# Editing a minibinder against ribosome-binding factor A

The target was ribosome-binding factor A from the Patescibacteria group.

Target sequence: MKGDRLIKLNKELQKAFGAFVERESNKESLITVTRCDISPDLKNVIVFISVFPEDKEDSVIKFLERRKWDAREYIKSRITTRVIPFVDFQIDYGDKNRRHIDSLLKKENL

Starting binder sequence: SRAEREIEQILRHIALYAENGGPGEEHRLRLLRFLLEVARKYPRDFTPEQKEIVLEFLRSVAGQPYSEEEIRLMVEIARIIEAN

Backbone model:
Amino acid sequence: MKGDRLIKLNKELQKAFGAFVERESNKESLITVTRCDISPDLKNVIVFISVFPEDKEDSVIKFLERRKWDAREYIKSRITTRVIPFVDFQIDYGDKNRRHIDSLLKKENL
Amino acid sequence: SRAEREIEQILRHIALYAENGGPGEEHRLRLLRFLLEVARKYPRDFTPEQKEIVLEFLRSVAGQPYSEEEIRLMVEIARIIEAN
């Protein structure tokens, strides 16, 4: 699959998983899907999330891990691919360090 | 500090909402509730830049359809942010 199509599909998956996660959320935490990373063969997707407050991260990940089959079923009607990926949820630790990575990239370009 | 960390975290969720539009009105309501909680807990710890980020978020929500509960939350958040 071309890179532009993978980028577009990741954005579609982000929207679909965002809706799934919001429907399953409770009052104790705020959960945001930050990005998705689908494999080139479309068989696997990693769904990255940010959780507030931070002390709820472990409970949320454990909850979503128990629901990954439901998440996969949920997206079947919401994406246009023939292959429906298997789902894994992870905390987006890269979001916390993005500024440092961007700074390093800018130094290389300057 | 704990105040800096929690303020930075909730503002990150505001930025994520602005980039992606969020998954719907329930997510925005939940974001507003947590933002109010942080504003009440740390009313004097927002920098001027952070205050402007909050106010811009509230203006963005006010430019869209919003519930009666959402406007109540937004008014209280604005009161705290502008008073301190």
């Amino acid at each position: 699959m071309k890179g532009d199509r993978l980028i577009k599909l990741n954005k579609e998956l982000q929207k679909a998983f965002g809706a799934f996660v919001e429907r399953e959320s409770n009052k104790e935490s705020l959960i945001t899907v930050t990005r998705c990373d689908i494999s080139p063969d479309l068989k696997n997707v990693i769904v990255f999330i940010s959780v507030f407050p931070e002390d709820k991260e472990d409970s949320v990940i454990k909850f979503l891990e128990r629901r990954k089959w439901d998440a996969r079923e949920y997206i079947k009607s919401r994406i246009t691919t023939r292959v429906i990926p298997f789902v894994d949820f992870q905390i987006d630790y890269g979001d916390k360090n993005r500024r440092h990575i961007d700074s390093l990239l800018k130094k290389e370009n300057l | 500090s704990r105040a800096e960390r929690e303020i930075e975290q909730i503002l990150r969720h505001i930025a994520l909402y602005a980039e992606n539009g969020g998954p719907g009105e329930e997510h925005r309501l939940r974001l507003l509730r947590f933002l109010l909680e942080v504003a009440r807990k740390y009313p004097r710890d927002f920098t001027p830049e952070q205050k402007e980020i909050v106010l811009e978020f509230l203006r963005s929500v006010a430019g869209q359809p919003y519930s009666e509960e959402e406007i109540r939350l937004m008014v209280e958040i604005a009161r705290i942010i502008e008073a301190n």

All structures and effects on binding described here were computed predictions, not measurements.

## 1. I10G

The first design removed the side chain of binder I10, which lay on helix 1 against target F52. The predicted effect of I10G on binding was unfavorable, and the starting design remained the running best. The variant could not be placed on the target with confidence. Glycine probably cost both hydrophobic cover for F52 and some helix stability.

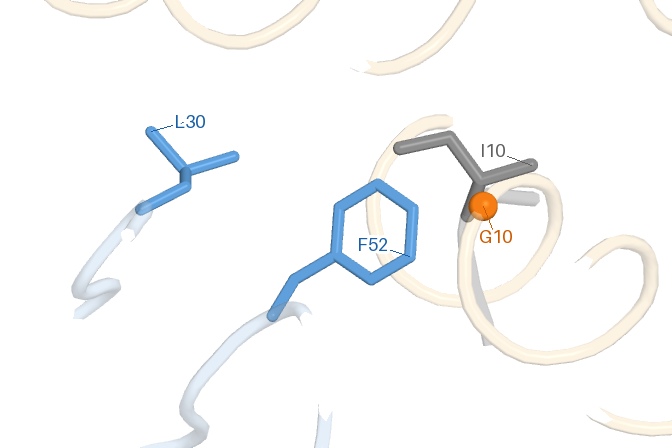
I10G near target L30 and F52, with the old side chain in gray, the new residue in orange and target residues in blue. Here and below, any dashes link polar atoms that lie close in one sampled model; the text goes by what most predictions agree on, which may be fewer bonds.

## 2. Q9F and H13S

Binder Q9 touched target F52 and hydrogen-bonded to E54. One turn along, H13 nestled among target L30, S50, V51 and F52, hydrogen-bonding to T32 and S50. In predicted binding, the running best had a large advantage over Q9F with H13S, and both edits were dropped. No reliable complex emerged. Serine may have been too short to replace histidine, but the effects of the two edits could not be separated.

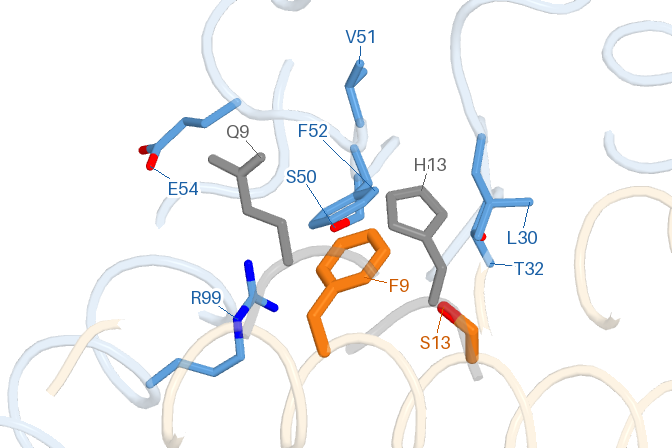
Q9F and H13S with target L30, T32, S50, F52 and E54.

## 3. F34L

On helix 2, binder F34 rested against target S29, L30 and F52. With F34L, the modelled interaction suffered badly, so phenylalanine stayed. The binder's position became uncertain, suggesting that this patch needed the breadth of an aromatic ring as well as its hydrophobicity.

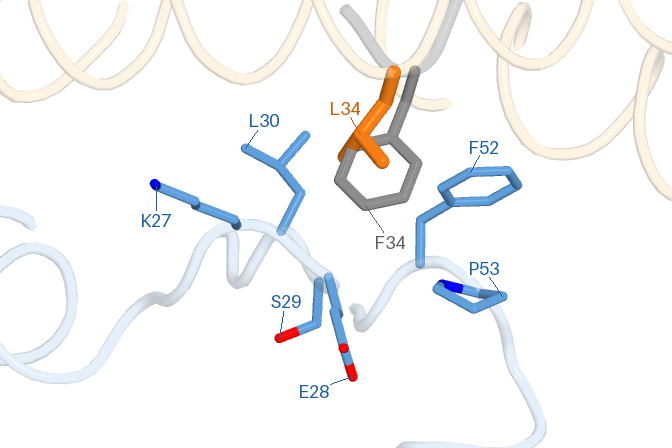
F34L beside target S29, L30, F52 and P53.

## 4. I10Y

This design put tyrosine in place of binder I10, next to target F52. Bearing I10Y, the binder was predicted to bind about as strongly as before, and the edit was not kept. Y10 reached target L30 as well as F52, and binder R12 picked up target R99. The position apparently had room for a ring but gained little from it.

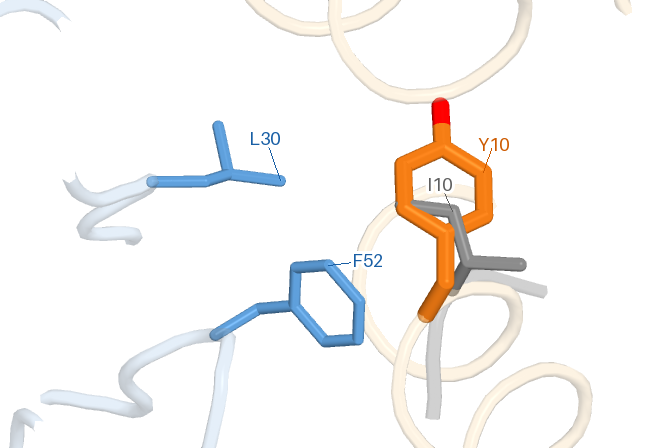
I10Y alongside target L30 and F52.

## 5. R12Y and R30N

Binder R12 formed a salt bridge with target D95. Binder R30 formed one with target E22, while hydrogen-bonding to the N26 backbone and leaning on L30. After R12Y and R30N, computed binding moved neither clearly up nor down, and the running best stood.

Y12 met target K96 and hydrogen-bonded to R99. N30 only grazed target L30, and binder H27 lost its hydrogen bond to target E22. A gain at one position may have offset a loss at the other, or both edits may have mattered little.

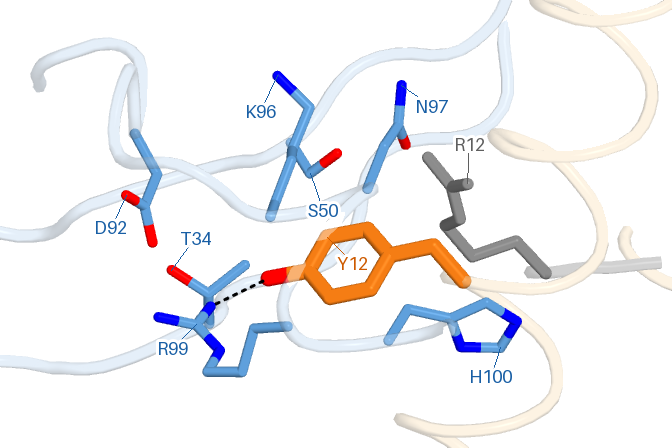
R12Y with target S50, D92, K96 and R99.

## 6. H27N and F34V

Binder H27 touched target L30 and hydrogen-bonded to E22 and T32, while binder F34 covered target S29, L30 and F52. The predicted effect of H27N with F34V was strongly unfavorable, and neither was retained. There was no trustworthy arrangement to inspect. Given the F34L result, losing the ring could have been enough, although H27N may have contributed.

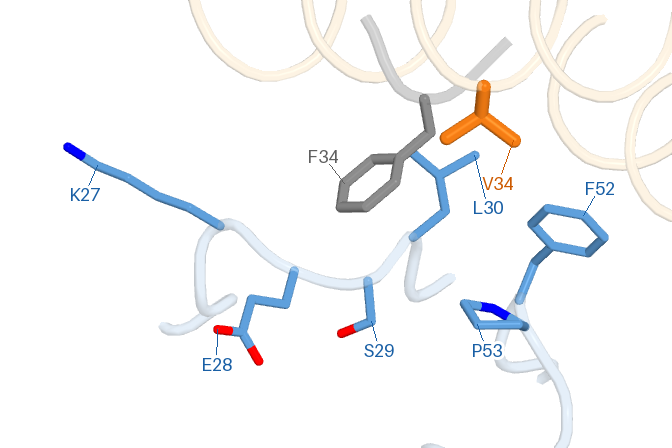
F34V near target S29, L30, F52 and P53.

## 7. Q9R and R30K

Here arginine replaced binder Q9, the neighbor of target F52 and E54, and lysine replaced binder R30, which engaged target E22, N26 and L30. Against the running best, the advantage in predicted binding went to the variant, and both edits were carried forward.

R9 kept the contact with target F52, formed salt bridges with E54 and E57, and hydrogen-bonded to the V51 backbone, though it also approached the positively charged K96 and R99. K30 preserved the old arginine's contacts and added hydrogen bonds to target S25 and the S29 backbone. Elsewhere, binder F34 reached target P53, binder E26 no longer sat near the like charge of target E22, and binder H27 lost a backbone hydrogen bond with that glutamate. Better charge pairing and a closer fit to the target loop were both plausible reasons, but neither edit was tested alone.

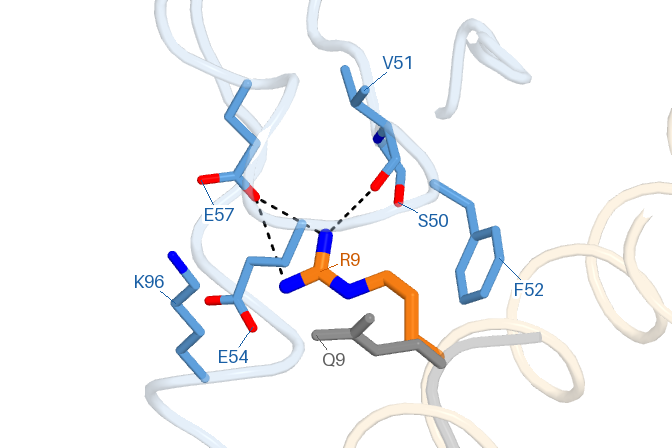
Q9R among target V51, F52, E54, E57 and K96.

## 8. H13Y

Binder H13 sat among target L30, T32, S50, V51 and F52, hydrogen-bonded to the threonine and serine. The predicted interaction suffered greatly with H13Y, and histidine was retained. The variant found no dependable position on the target. The larger ring probably could not fit there while reproducing histidine's hydrogen bonds.

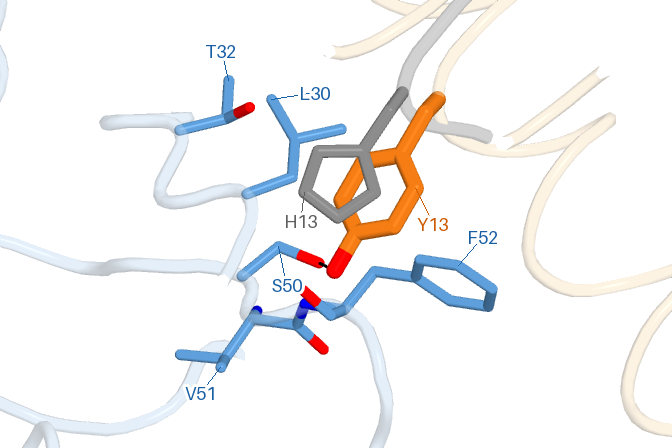
H13Y with target L30, T32, S50, V51 and F52.

## 9. L16I

Binder L16, on helix 1, lay across T32 and T34 of a target strand. Bearing L16I, the binder was expected to bind more strongly, and this design became the running best. I16 touched the same threonines, and binder K30 gained a contact with target K27. The branched shape of isoleucine may have suited the strand better, but the contacts did not really explain the gain.

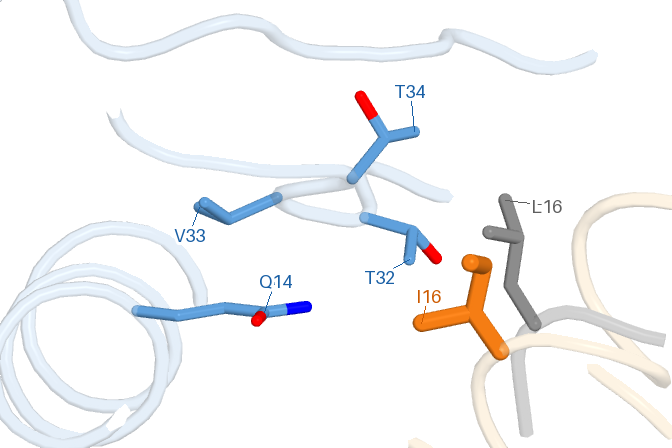
L16I beside target Q14, T32, V33 and T34.

## 10. H27E

In the running best, binder H27 hydrogen-bonded to target E22 and also touched L30 and T32. After H27E, modelled binding moved sharply downward, and the edit was discarded. E27 touched only target E22, putting like charges together. Binder K30 lost its salt bridge to that residue, and binder P23 lost contact with target G18. Repulsion likely loosened this whole edge of the interface.

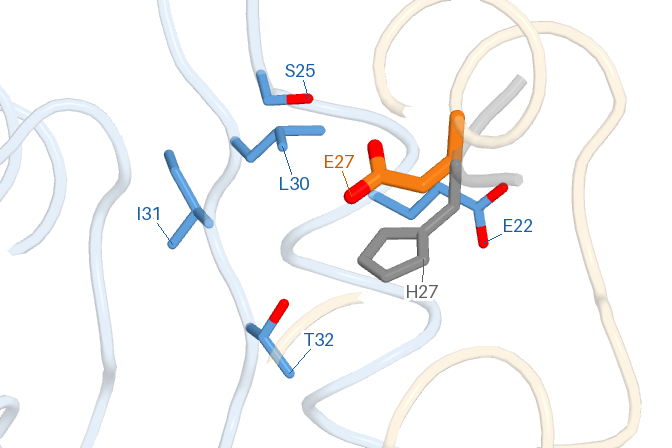
H27E near target E22, S25, L30 and T32.

## 11. L31V

Binder L31, on helix 2, made a hydrophobic contact with target L30. The computed effect of L31V on binding was unfavorable, so leucine stayed. V31 still touched target L30, and binder K30 moved from target K27 onto that leucine, but binder H27 lost contact with it. Valine, shorter and less suited to a helix, may have disturbed its neighbors' packing.

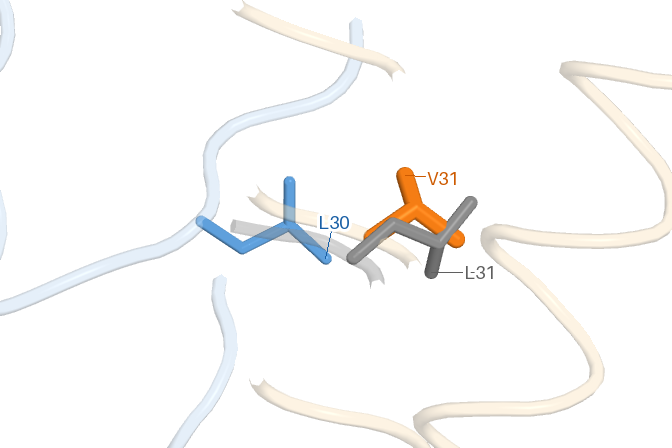
L31V next to target L30.

## 12. R12K and H13E

Binder R12 now formed salt bridges with target D92 and D95, while binder H13 occupied its site among target L30, T32, S50, V51 and F52. Compared with R12K plus H13E, the running best held a wide advantage in predicted binding and remained in place.

K12 merely brushed target S50 and D92. E13 still hydrogen-bonded to target T32 and S50, but its packing was reduced to L30 and F52. Binder E6 and I16 lost target F52 and T32, respectively. Hydrogen bonds alone may not have sufficed at position 13, though the lost salt bridges could also have been responsible.

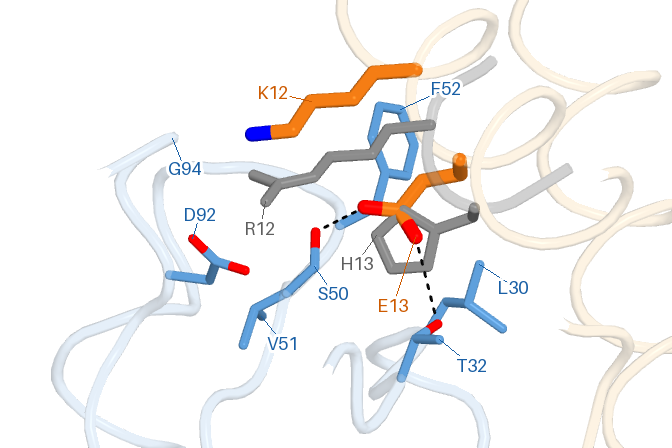
R12K and H13E with target L30, T32, S50, F52 and D92.

## 13. F34L

F34L came up again in the updated binder, where F34 touched target P53 as well as S29, L30 and F52. The modelled interaction suffered severely, and the edit was rejected. Once more the complex was too uncertain to interpret. The intervening improvements had apparently not relieved the need for the ring.

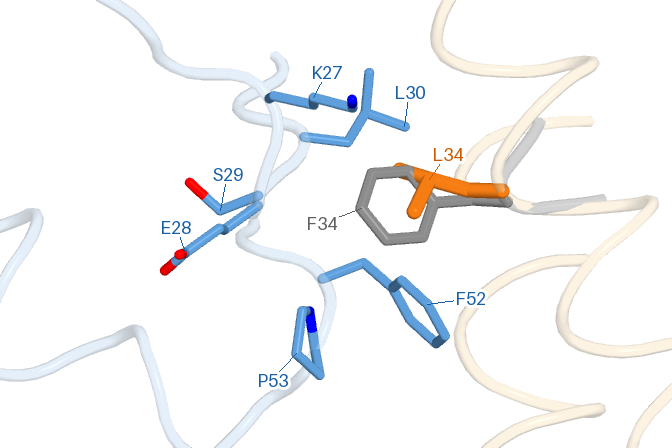
F34L with target S29, L30, F52 and P53.

## 14. L31F

This design enlarged binder L31 where it met target L30. Carrying L31F, the binder was predicted to bind far less strongly, and leucine was kept. F31 still touched target L30, but binder H27 lost its hydrogen bond to target E22 and its contact with T32. Binder R5 also lost a salt bridge to target E54. Together with L31V, this suggested a space fitted to leucine, where either more or less bulk displaced the neighbors.

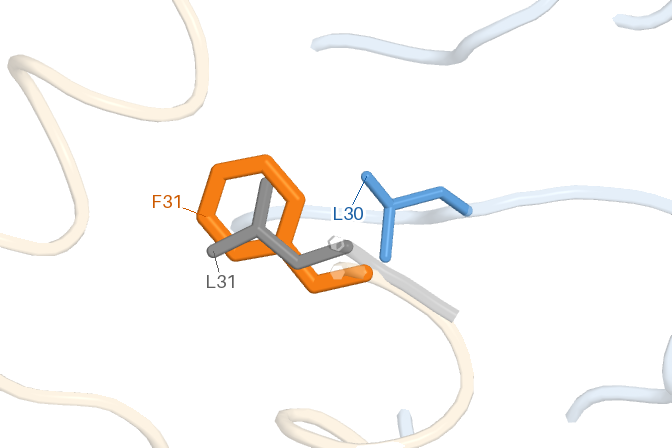
L31F beside target L30.

## 15. H13S and K30N

Both edits shortened binder side chains: H13, hydrogen-bonded to target T32 and S50, and K30, which linked target E22 with the loop from S25 to S29. With H13S and K30N, predicted binding fell steeply, and the running best was unchanged.

S13 held only target T32. N30 kept hydrogen bonds to the target backbone at N26 and S29 but lost E22 and S25. Other contacts shifted too: binder R9 lost its salt bridge to target E54, and binder I10 left target F52. Since asparagine at position 30 had been tolerated in design 5, H13S was the likelier cause, although it was never isolated.

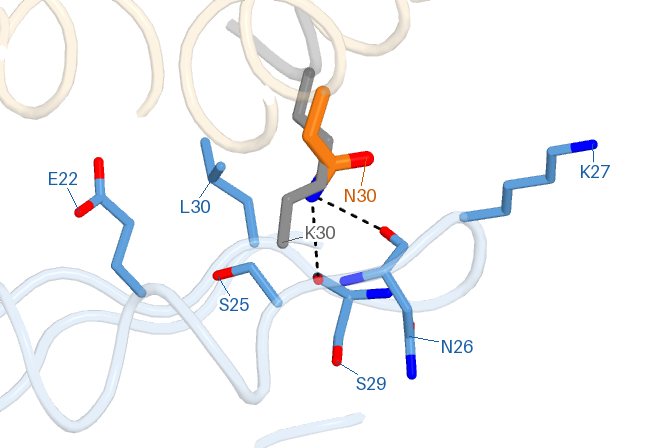
K30N near target E22, S25, N26, K27 and S29.

## 16. R12Y

Tyrosine replaced binder R12, the salt-bridge partner of target D92 and D95, this time without a second edit. The predicted effect of R12Y on binding was favorable, making this design the running best.

Y12 lay against target S50, D92, G94 and D95 and hydrogen-bonded to D92. Binder E26 met target E22, binder K30 traded target K27 for L30, and binder H13 lost target F52. Broad ring packing plus a hydrogen bond seemingly outweighed the salt bridges. The tie in design 5 may have reflected the accompanying R30N, or the different contacts tyrosine made in that background.

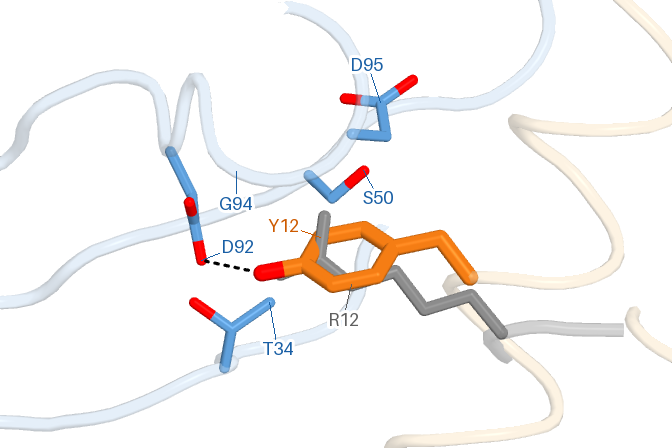
R12Y among target S50, D92, G94 and D95.

## What the target wants from a binder

The best design overall came from design 16 and carried Q9R, R12Y, L16I and R30K. It was predicted to bind far better than the starting design, with a confidently modelled interface.

Final binder sequence: SRAEREIERILYHIAIYAENGGPGEEHRLKLLRFLLEVARKYPRDFTPEQKEIVLEFLRSVAGQPYSEEEIRLMVEIARIIEAN

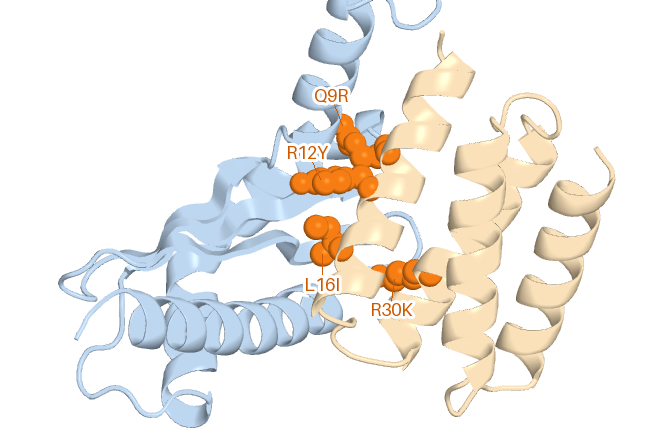
The whole final complex, with the target in pale blue, the binder in pale orange and side chains that differ from the start as orange spheres.

The predictions favored a closely fitted hydrophobic center over target L30 and F52. On the binder, that meant phenylalanine at 34, leucine at 31 and a substantial side chain at 10, where isoleucine and tyrosine did about equally well. Beside this center, they favored binder histidines at 13 and 27, which combined packing with hydrogen bonds around target T32, and isoleucine over leucine at 16.

Around the rim, the predictions preferred binder tyrosine at 12, against the target's D92 to D95 stretch. They also preferred, as a pair, arginine at 9 near target E54 and E57 and lysine at 30 between target E22 and the following loop.

The binder edits to avoid, by these predictions, were glycine at 10, a smaller side chain at 34, valine or phenylalanine at 31, and a negative charge at 27 facing target E22. Every design that replaced binder H13 also fared far worse, though only tyrosine was tested there alone.